# Reshaping a nanobody against a bacterial endonuclease

The starting design is a 119-residue nanobody that sits across strands and helices of an endonuclease from Bacteria candidate phyla. Its structure and the effects of every mutation are inferred from computer predictions, with nothing measured.

Target: MYYVYVIKSVGEDWYYVGLTNNVNKRLHQHNLAQSTSTKAHSPFKLIYSKSFTDRMSARDYEKFLKIHSNKEKLIKSLQIAEVAKW

Starting nanobody: EVQLLESGGGLVQPGGSLRLSCAASGRPLIYMPKAWFRQAPGKERELVSEIDVLDYIRYADSVKGRFTISRDNSKNTLYLQMNSLKPEDTAVYYCNASRWRSGREYKYWGQGTLVTVSS

Modelled complex:
């Protein structure tokens, strides 16, 4: 099982998209500042993940989500979904 | 709270078609990842198709080319068009939606609608 995940810096408006087979372990690594790409913005919280049965499908989605406009739209939708009611 | 209500299931012959609907209330589906799952007797529940908030769509290999997921945000409804139905498609079909709140994923399920494909 593979996951595409999004984490948000607790202290700033900064987001990271990644791919892993273990979200909890990877989040822990980010929070120990053990990832070069994210250590300047630690600590983080998980705000989204999506599971895939094969790595290639996960990588295709990761690439799709790393496109700036897609990433921004997802983040906005998650923020609205947290508070939106019908 | 999100409530999901499936409809459109029934008995159909092999090669036939059905259209499932999932009406949602309580929250707008436009902001939620949403999916169809199915469970055949004696089997685990499996993903059939998924459409996320970016309209990124996935299909199970077993249904590609035969099933089409869609949504109508104005009616707060998710659809599954099922064509070229096979006996193997016999299952209870479930609507699913999820949302993230405070770092947690909350999943919502409908009660299911039965699809039987048999001569």
């Amino acid at each position: 099982m593979y996951y595409v995940y999004v984490i948000k810096s607790v202290g700033e408006d900064w987001y990271y998209v990644g791919l892993t087979n273990n979200v909890n372990k990877r989040l822990h690594q980010h929070n120990l500042a053990q990832s070069t790409s994210t250590k300047a913005h630690s600590p983080f919280k998980l705000i989204y993940s999506k599971s895939f049965t094969d790595r290639m499908s996960a990588r295709d989605y990761e690439k799709f989500l790393k496109i700036h406009s897609n990433k921004e739209k997802l983040i906005k939708s998650l923020q609205i979904a947290e508070v939106a009611k019908w | 709270e999100v409530q999901l209500l499936e409809s459109g299931g029934g008995l159909v012959q092999p090669g036939g078609s059905l259209r499932l609907s999932c009406a949602a209330s309580g929250r707008p589906l436009i902001y939620m990842p949403k999916a169809w799952f199915r469970q055949a007797p004696g089997k685990e529940r499996e993903l059939v198709s998924e459409i996320d908030v970016l309209d990124y769509i996935r299909y199970a290999d077993s249904v590609k080319g035969r099933f089409t997921i869609s949504r109508d945000n104005s009616k707060n409804t998710l659809y599954l068009q099922m064509n070229s139905l096979k006996p193997e498609d016999t299952a209870v079909y479930y609507c699913n939606a999820s949302r993230w709140r405070s770092g947690r994923e909350y999943k919502y399920w409908g009660q299911g609608t039965l699809v039987t494909v048999s001569s």

Numbering is sequential along each chain. CDR1 lies along the target's C-terminal helix and tail, from Ser77 to Trp86. CDR2 spans the target's Lys50 and a helical patch around Phe64, while CDR3 lays Trp100 on the target strand from Leu46 to Ser49.

Each variant mutates the nanobody and is compared with the running best, initially this design.

## p.Asp52Tyr/p.Gly103Tyr

Is this pair tolerated without loss of affinity? No, predicted affinity falls sharply, and no reliable pose emerges. CDR2's Asp52 forms a salt bridge with target Lys50 and a hydrogen bond with target Tyr61, and tyrosine lacks the charge for that bridge. CDR3's Gly103, which grazes target Leu46, also becomes much bulkier, so either mutation could be responsible.

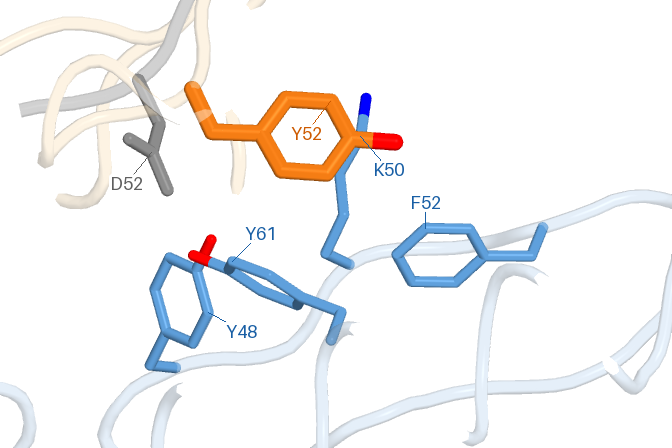
p.Asp52Tyr near target Lys50 and Tyr61, with the old side chain gray, the new one orange and target residues blue. Throughout, dashed lines are the polar contacts of just the one model drawn; a bond that most other predictions lack is treated as absent in the text.

## p.Tyr31Leu/p.Leu54Gly

True or false: this pair would boost affinity. False; predicted affinity goes down. In CDR1, Leu31 keeps target Ile80 and Ala81 but gives up Ser77 and Ala84. CDR2's Leu54 nestles against target Phe64, Asn70, Lys73 and Leu74, a patch that glycine has no side chain to fill. CDR1 also loses its hydrogen bonds to the target's tail.

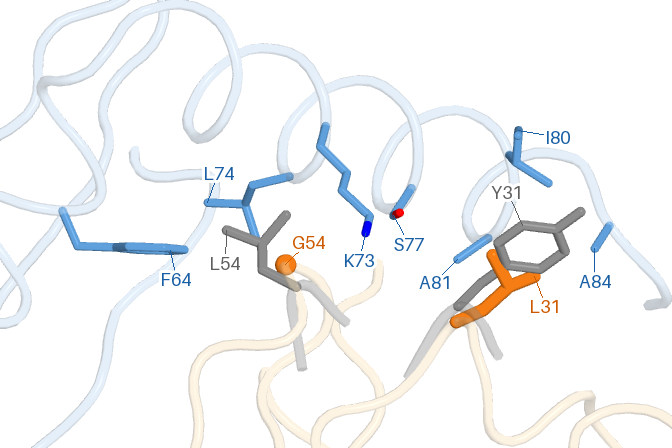
p.Tyr31Leu/p.Leu54Gly with target Phe64, Lys73, Ile80 and Ala81.

## p.Tyr31Phe/p.Leu54Ile

Should this pair be avoided? Not necessarily; it is predicted to be about neutral. Phe31 touches only target Ile80, while Ile54 retains target Phe64, Lys73 and Leu74. Tyrosine's wider reach seems dispensable, and a similarly sized aliphatic residue can apparently stand in for leucine.

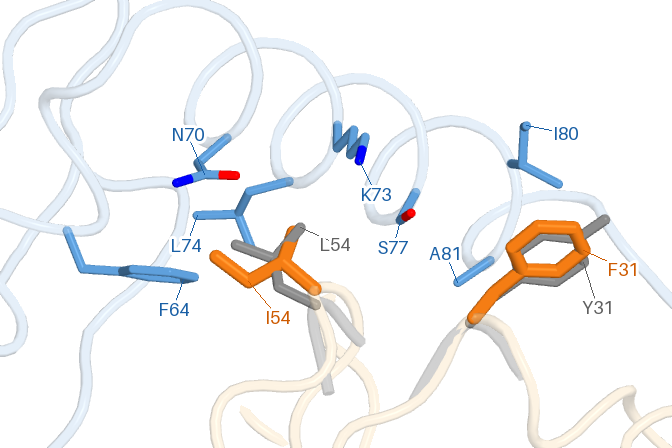
p.Tyr31Phe/p.Leu54Ile with target Phe64, Leu74 and Ile80.

## p.Tyr31His/p.Gly103Val

Does this pair improve complementarity? No, modelled binding worsens. His31 hydrogen-bonds to target Ser77 and keeps Ile80 and Ala81, while Val103 only brushes target Lys45 and Leu46. The contacts offer no clear explanation, though losing glycine may restrict how CDR3 bends.

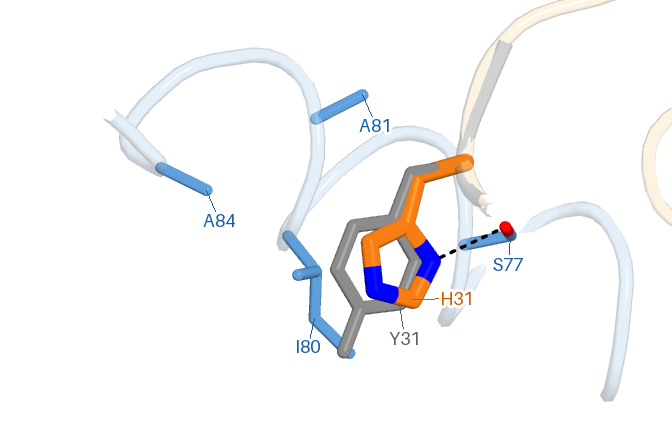
p.Tyr31His beside target Ser77, Ile80 and Ala81.

## p.Asp52Val/p.Arg99Lys

Would this count as affinity maturation? No, predicted affinity erodes badly, leaving no trustworthy pose. Valine cannot reproduce Asp52's polar bonds to target Lys50 and Tyr61. CDR3's Arg99 only skims target Ala81 and Glu82, and lysine keeps its charge, so the lost aspartate is the likelier cause.

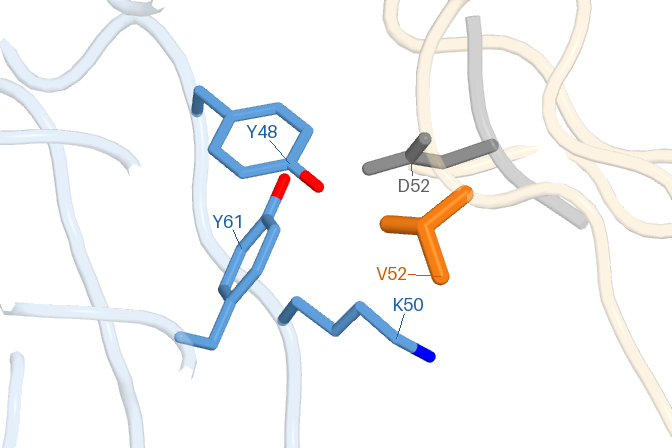
p.Asp52Val near target Tyr48, Lys50 and Tyr61.

## p.Asp52Tyr/p.Leu54Glu

Can the interface tolerate this pair? No, expected affinity drops steeply, and the complex cannot be placed with confidence. The variant removes an acid that pairs with target Lys50 and adds one facing target Phe64 and Leu74. Burying a charge on that greasy patch could compound the lost salt bridge.

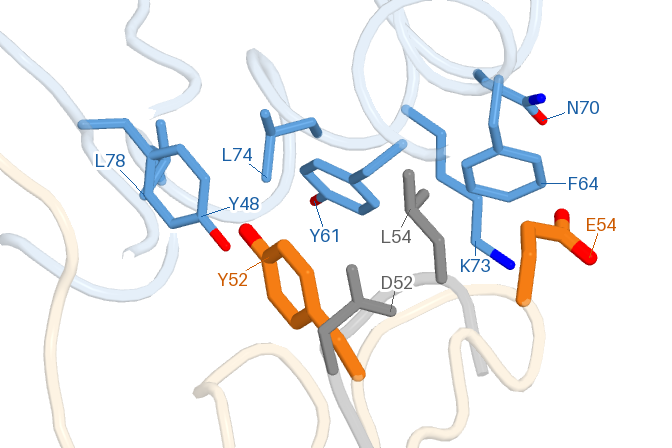
p.Asp52Tyr/p.Leu54Glu overlaid on the earlier design's pose, with target Tyr61, Phe64 and Leu74.

## p.Arg27Lys/p.Gly103Arg

True or false: these mutations would raise affinity. False; computed affinity declines. CDR1's Arg27 hydrogen-bonds to the backbone of target Ala84, whereas Lys27 bonds to the backbone of Trp86. Arg103 reaches target Lys45, but the nanobody's Gly26 loses its backbone bond to target Trp86. A loosened CDR1 may outweigh the new contacts.

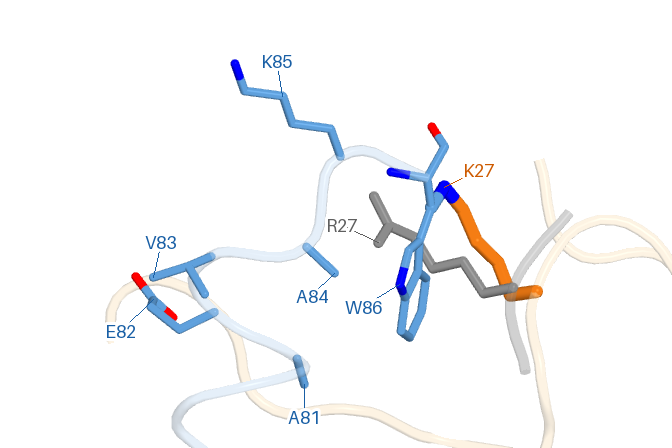
p.Arg27Lys beside target Ala84, Lys85 and Trp86.

## p.Asp52Glu/p.Tyr56Phe

Is this a pair to avoid? Not necessarily; predicted binding stays about level. Glu52 preserves the salt bridge to target Lys50 and hydrogen-bonds to target Tyr48 in place of Tyr61. In CDR2, Phe56 rests on target Tyr61 and Phe64 just as tyrosine does. Keeping the acid and the ring appears sufficient.

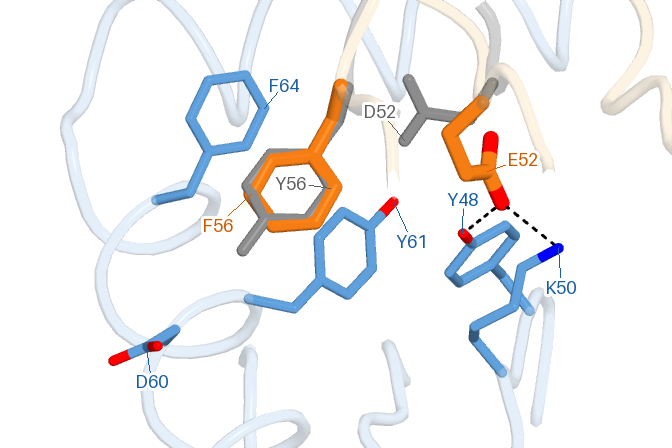
p.Asp52Glu/p.Tyr56Phe with target Tyr48, Lys50, Tyr61 and Phe64.

## p.Pro33Lys/p.Leu54Gln

Do these mutations improve the fit? No, predicted binding is far worse, with no dependable pose. CDR1's Pro33 lightly touches target Tyr48, and lysine brings a long, charged chain there. Glutamine puts a polar amide where Leu54 covers target Phe64 and Leu74. Either could disrupt the interface.

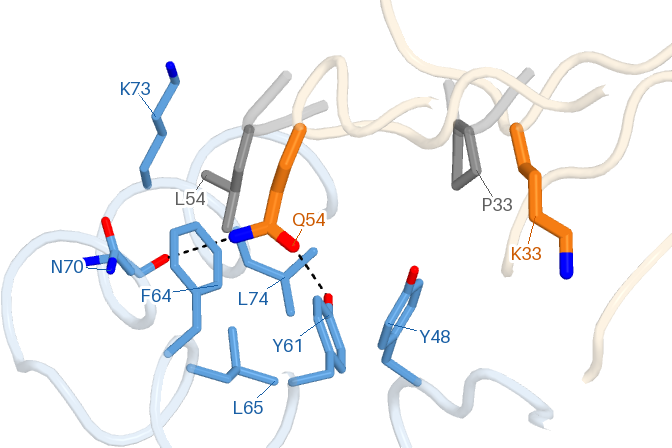
p.Pro33Lys/p.Leu54Gln with target Tyr48, Phe64 and Leu74.

## p.Pro33Thr/p.Arg58Gln

Would this be an affinity-maturing change? Yes, predicted affinity rises, and this variant replaces the starting design as the running best. Thr33, like proline, just grazes target Tyr48. CDR2's Arg58 hydrogen-bonds to the backbone of target Ser51 but holds a positive charge close to target Lys50. Gln58 sheds both the bond and the charge while staying against target Phe52.

Relief from repulsion is a plausible explanation, though neither mutation is tested alone. Elsewhere, CDR3's Ser102 gains a hydrogen bond to target Glu82.

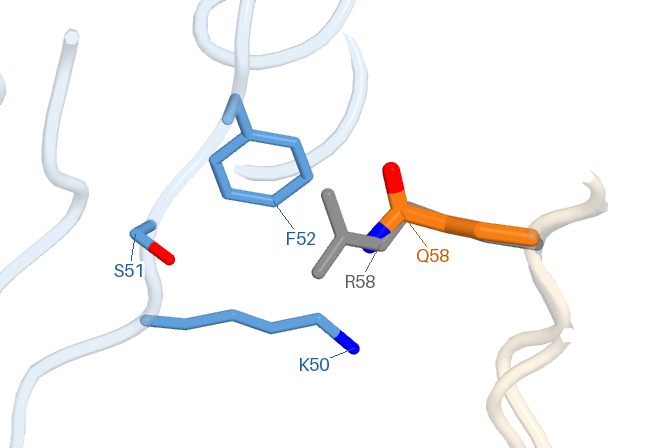
p.Arg58Gln beside target Lys50, Ser51 and Phe52.

## p.Arg27Ser/p.Arg101Tyr

Is this pair tolerated without loss of affinity? Yes, predicted affinity is essentially unchanged, so the running best stands. Ser27 trades arginine's bond to the backbone of target Ala84 for contact with Trp86. In CDR3, Tyr101 leans on target Glu82, which arginine scarcely reaches. The gains and losses may cancel.

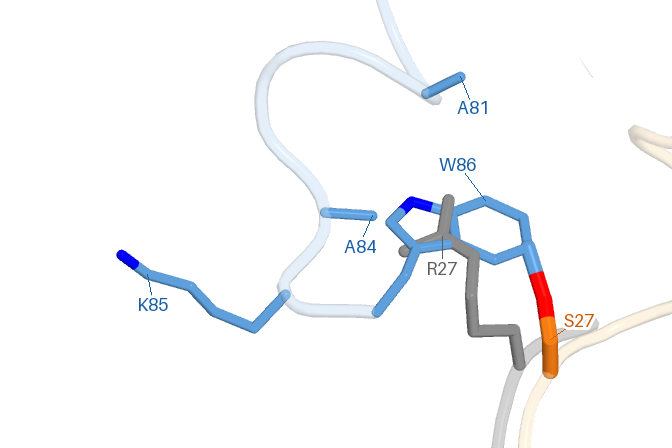
p.Arg27Ser near target Ala84 and Trp86.

## p.Tyr31Val/p.Arg99Ile

True or false: this pair would strengthen binding. True, predicted affinity goes up, and both mutations join the running best. Tyr31, by now touching only target Ile80, gives way to a valine that meets both Ile80 and Ala81. Ile99 replaces arginine's hydrogen bond to the backbone of target Ala81 with packing against that residue.

Compact nonpolar side chains may suit this helix face, though the credit cannot be divided. The nanobody's Trp100 also gains a hydrogen bond to the backbone of target Ser49.

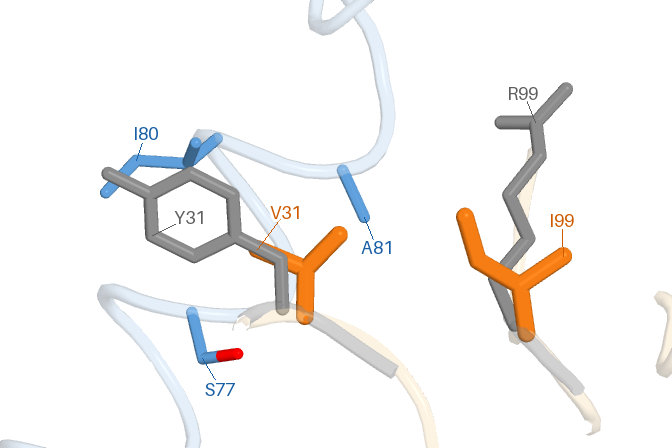
p.Tyr31Val/p.Arg99Ile with target Ser77, Ile80 and Ala81.

## p.Tyr56Met/p.Trp100Ile

Should these mutations be avoided? Yes, predicted binding plunges, and no convincing pose remains. Methionine removes the ring lying against target Tyr61 and Phe64. Isoleucine has neither Trp100's broad face for covering target Leu46 to Ser49 nor a side-chain hydrogen-bond donor. One or both aromatics probably anchor the complex.

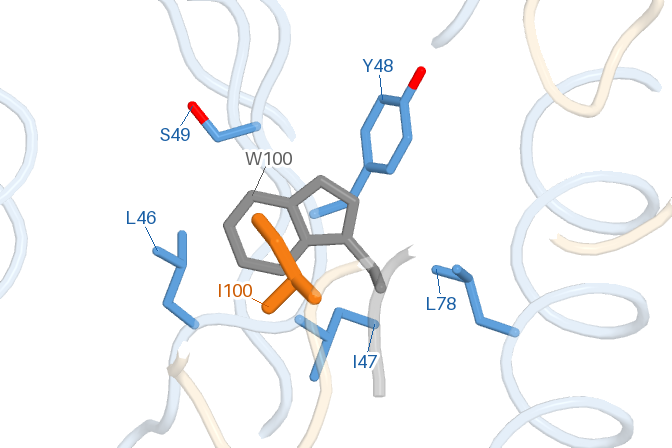
p.Trp100Ile beside target Leu46, Ile47, Tyr48 and Ser49.

## p.Arg27Tyr/p.Leu54Phe

Does this pair improve complementarity? No, modelled binding is much worse. Tyr27 lies against target Ala84 and Trp86 without arginine's hydrogen bond, and Phe54 adds target Leu65 to leucine's partners. Meanwhile, the nanobody's Pro28, Val31 and Val53 lose target Trp86, Ile80 and Ser77, respectively. The larger rings may displace their neighbours.

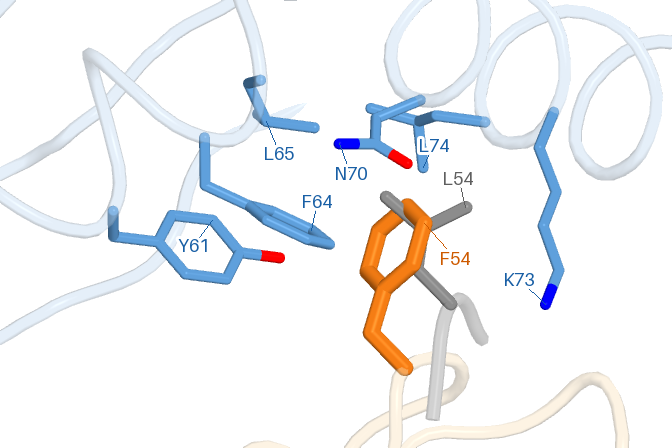
p.Leu54Phe among target Phe64, Leu65, Lys73 and Leu74.

## p.Leu29Ile/p.Gln58Ile

Would this pair mature affinity? No, predicted affinity stays roughly flat, and neither mutation is kept. CDR1 position 29 makes no lasting target contact with either residue. Ile58 meets target Phe52 as glutamine does, which fits the idea that being uncharged matters more here than being polar.

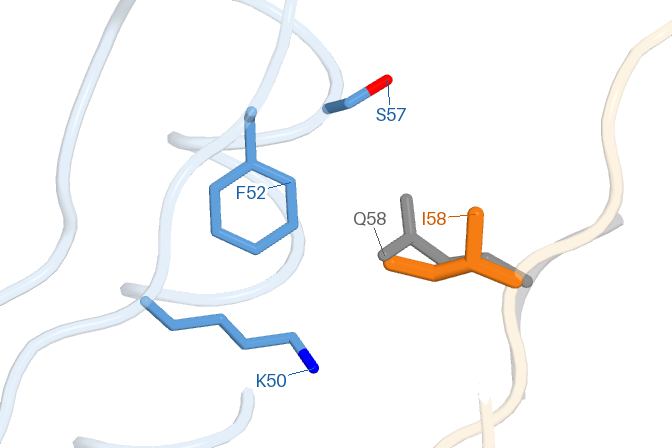
p.Gln58Ile near target Lys50 and Phe52.

## p.Ile30Ser/p.Arg101Leu

Is this pair tolerated without loss of affinity? Yes, predicted affinity even improves, making this the running best. CDR1's Ser30, like isoleucine, only skims target Ser77. Leu101 extends arginine's contact with target Ala81 to Glu82, and the nanobody's Arg27 gains a hydrogen bond to the backbone of target Ala81. A closer fit to the helix may help, but Tyr101 also reached target Glu82 in a neutral variant, so that contact alone is an incomplete explanation.

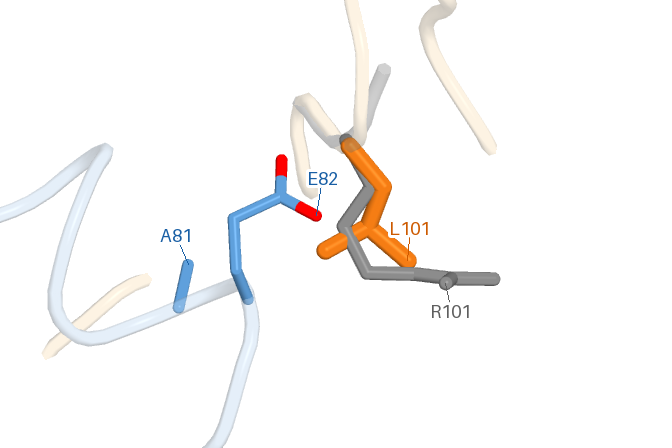
p.Arg101Leu beside target Ala81 and Glu82.

## The overall best

The best design carries p.Ile30Ser/p.Tyr31Val/p.Pro33Thr/p.Arg58Gln/p.Arg99Ile/p.Arg101Leu. It has a confidently modelled interface and is predicted to bind far better than the start.

Its sequence: EVQLLESGGGLVQPGGSLRLSCAASGRPLSVMTKAWFRQAPGKERELVSEIDVLDYIQYADSVKGRFTISRDNSKNTLYLQMNSLKPEDTAVYYCNASIWLSGREYKYWGQGTLVTVSS

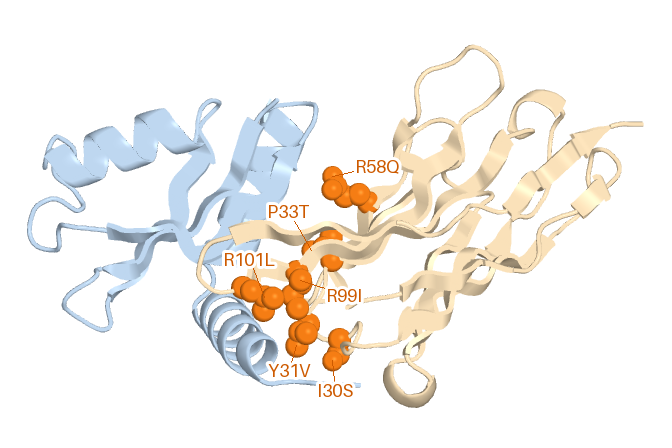
The final complex, with the target pale blue, the nanobody pale orange and side chains that differ from the start as orange spheres.

## What this target wants

Because the mutations come in pairs, preferences at single positions are inferences. In CDR2, the predictions favor an acid at 52, joining the nanobody's Glu50 against target Lys50, and an uncharged residue at 58. They favor leucine or isoleucine at 54 and an aromatic ring at 56, both beside target Phe64.

In CDR3, they favor keeping Trp100 on the target strand. Around target Ile80 to Glu82, they favor the aliphatic Val31, Ile99 and Leu101, with the nanobody's Gly26 and Pro28 holding target Trp86.

The predictions argue against losing the acid at nanobody position 52, putting glycine, a polar residue or a ring at 54, and removing the aromatics at 56 and 100 together. Every variant replacing Gly103 also fares worse, so they favor leaving that glycine alone.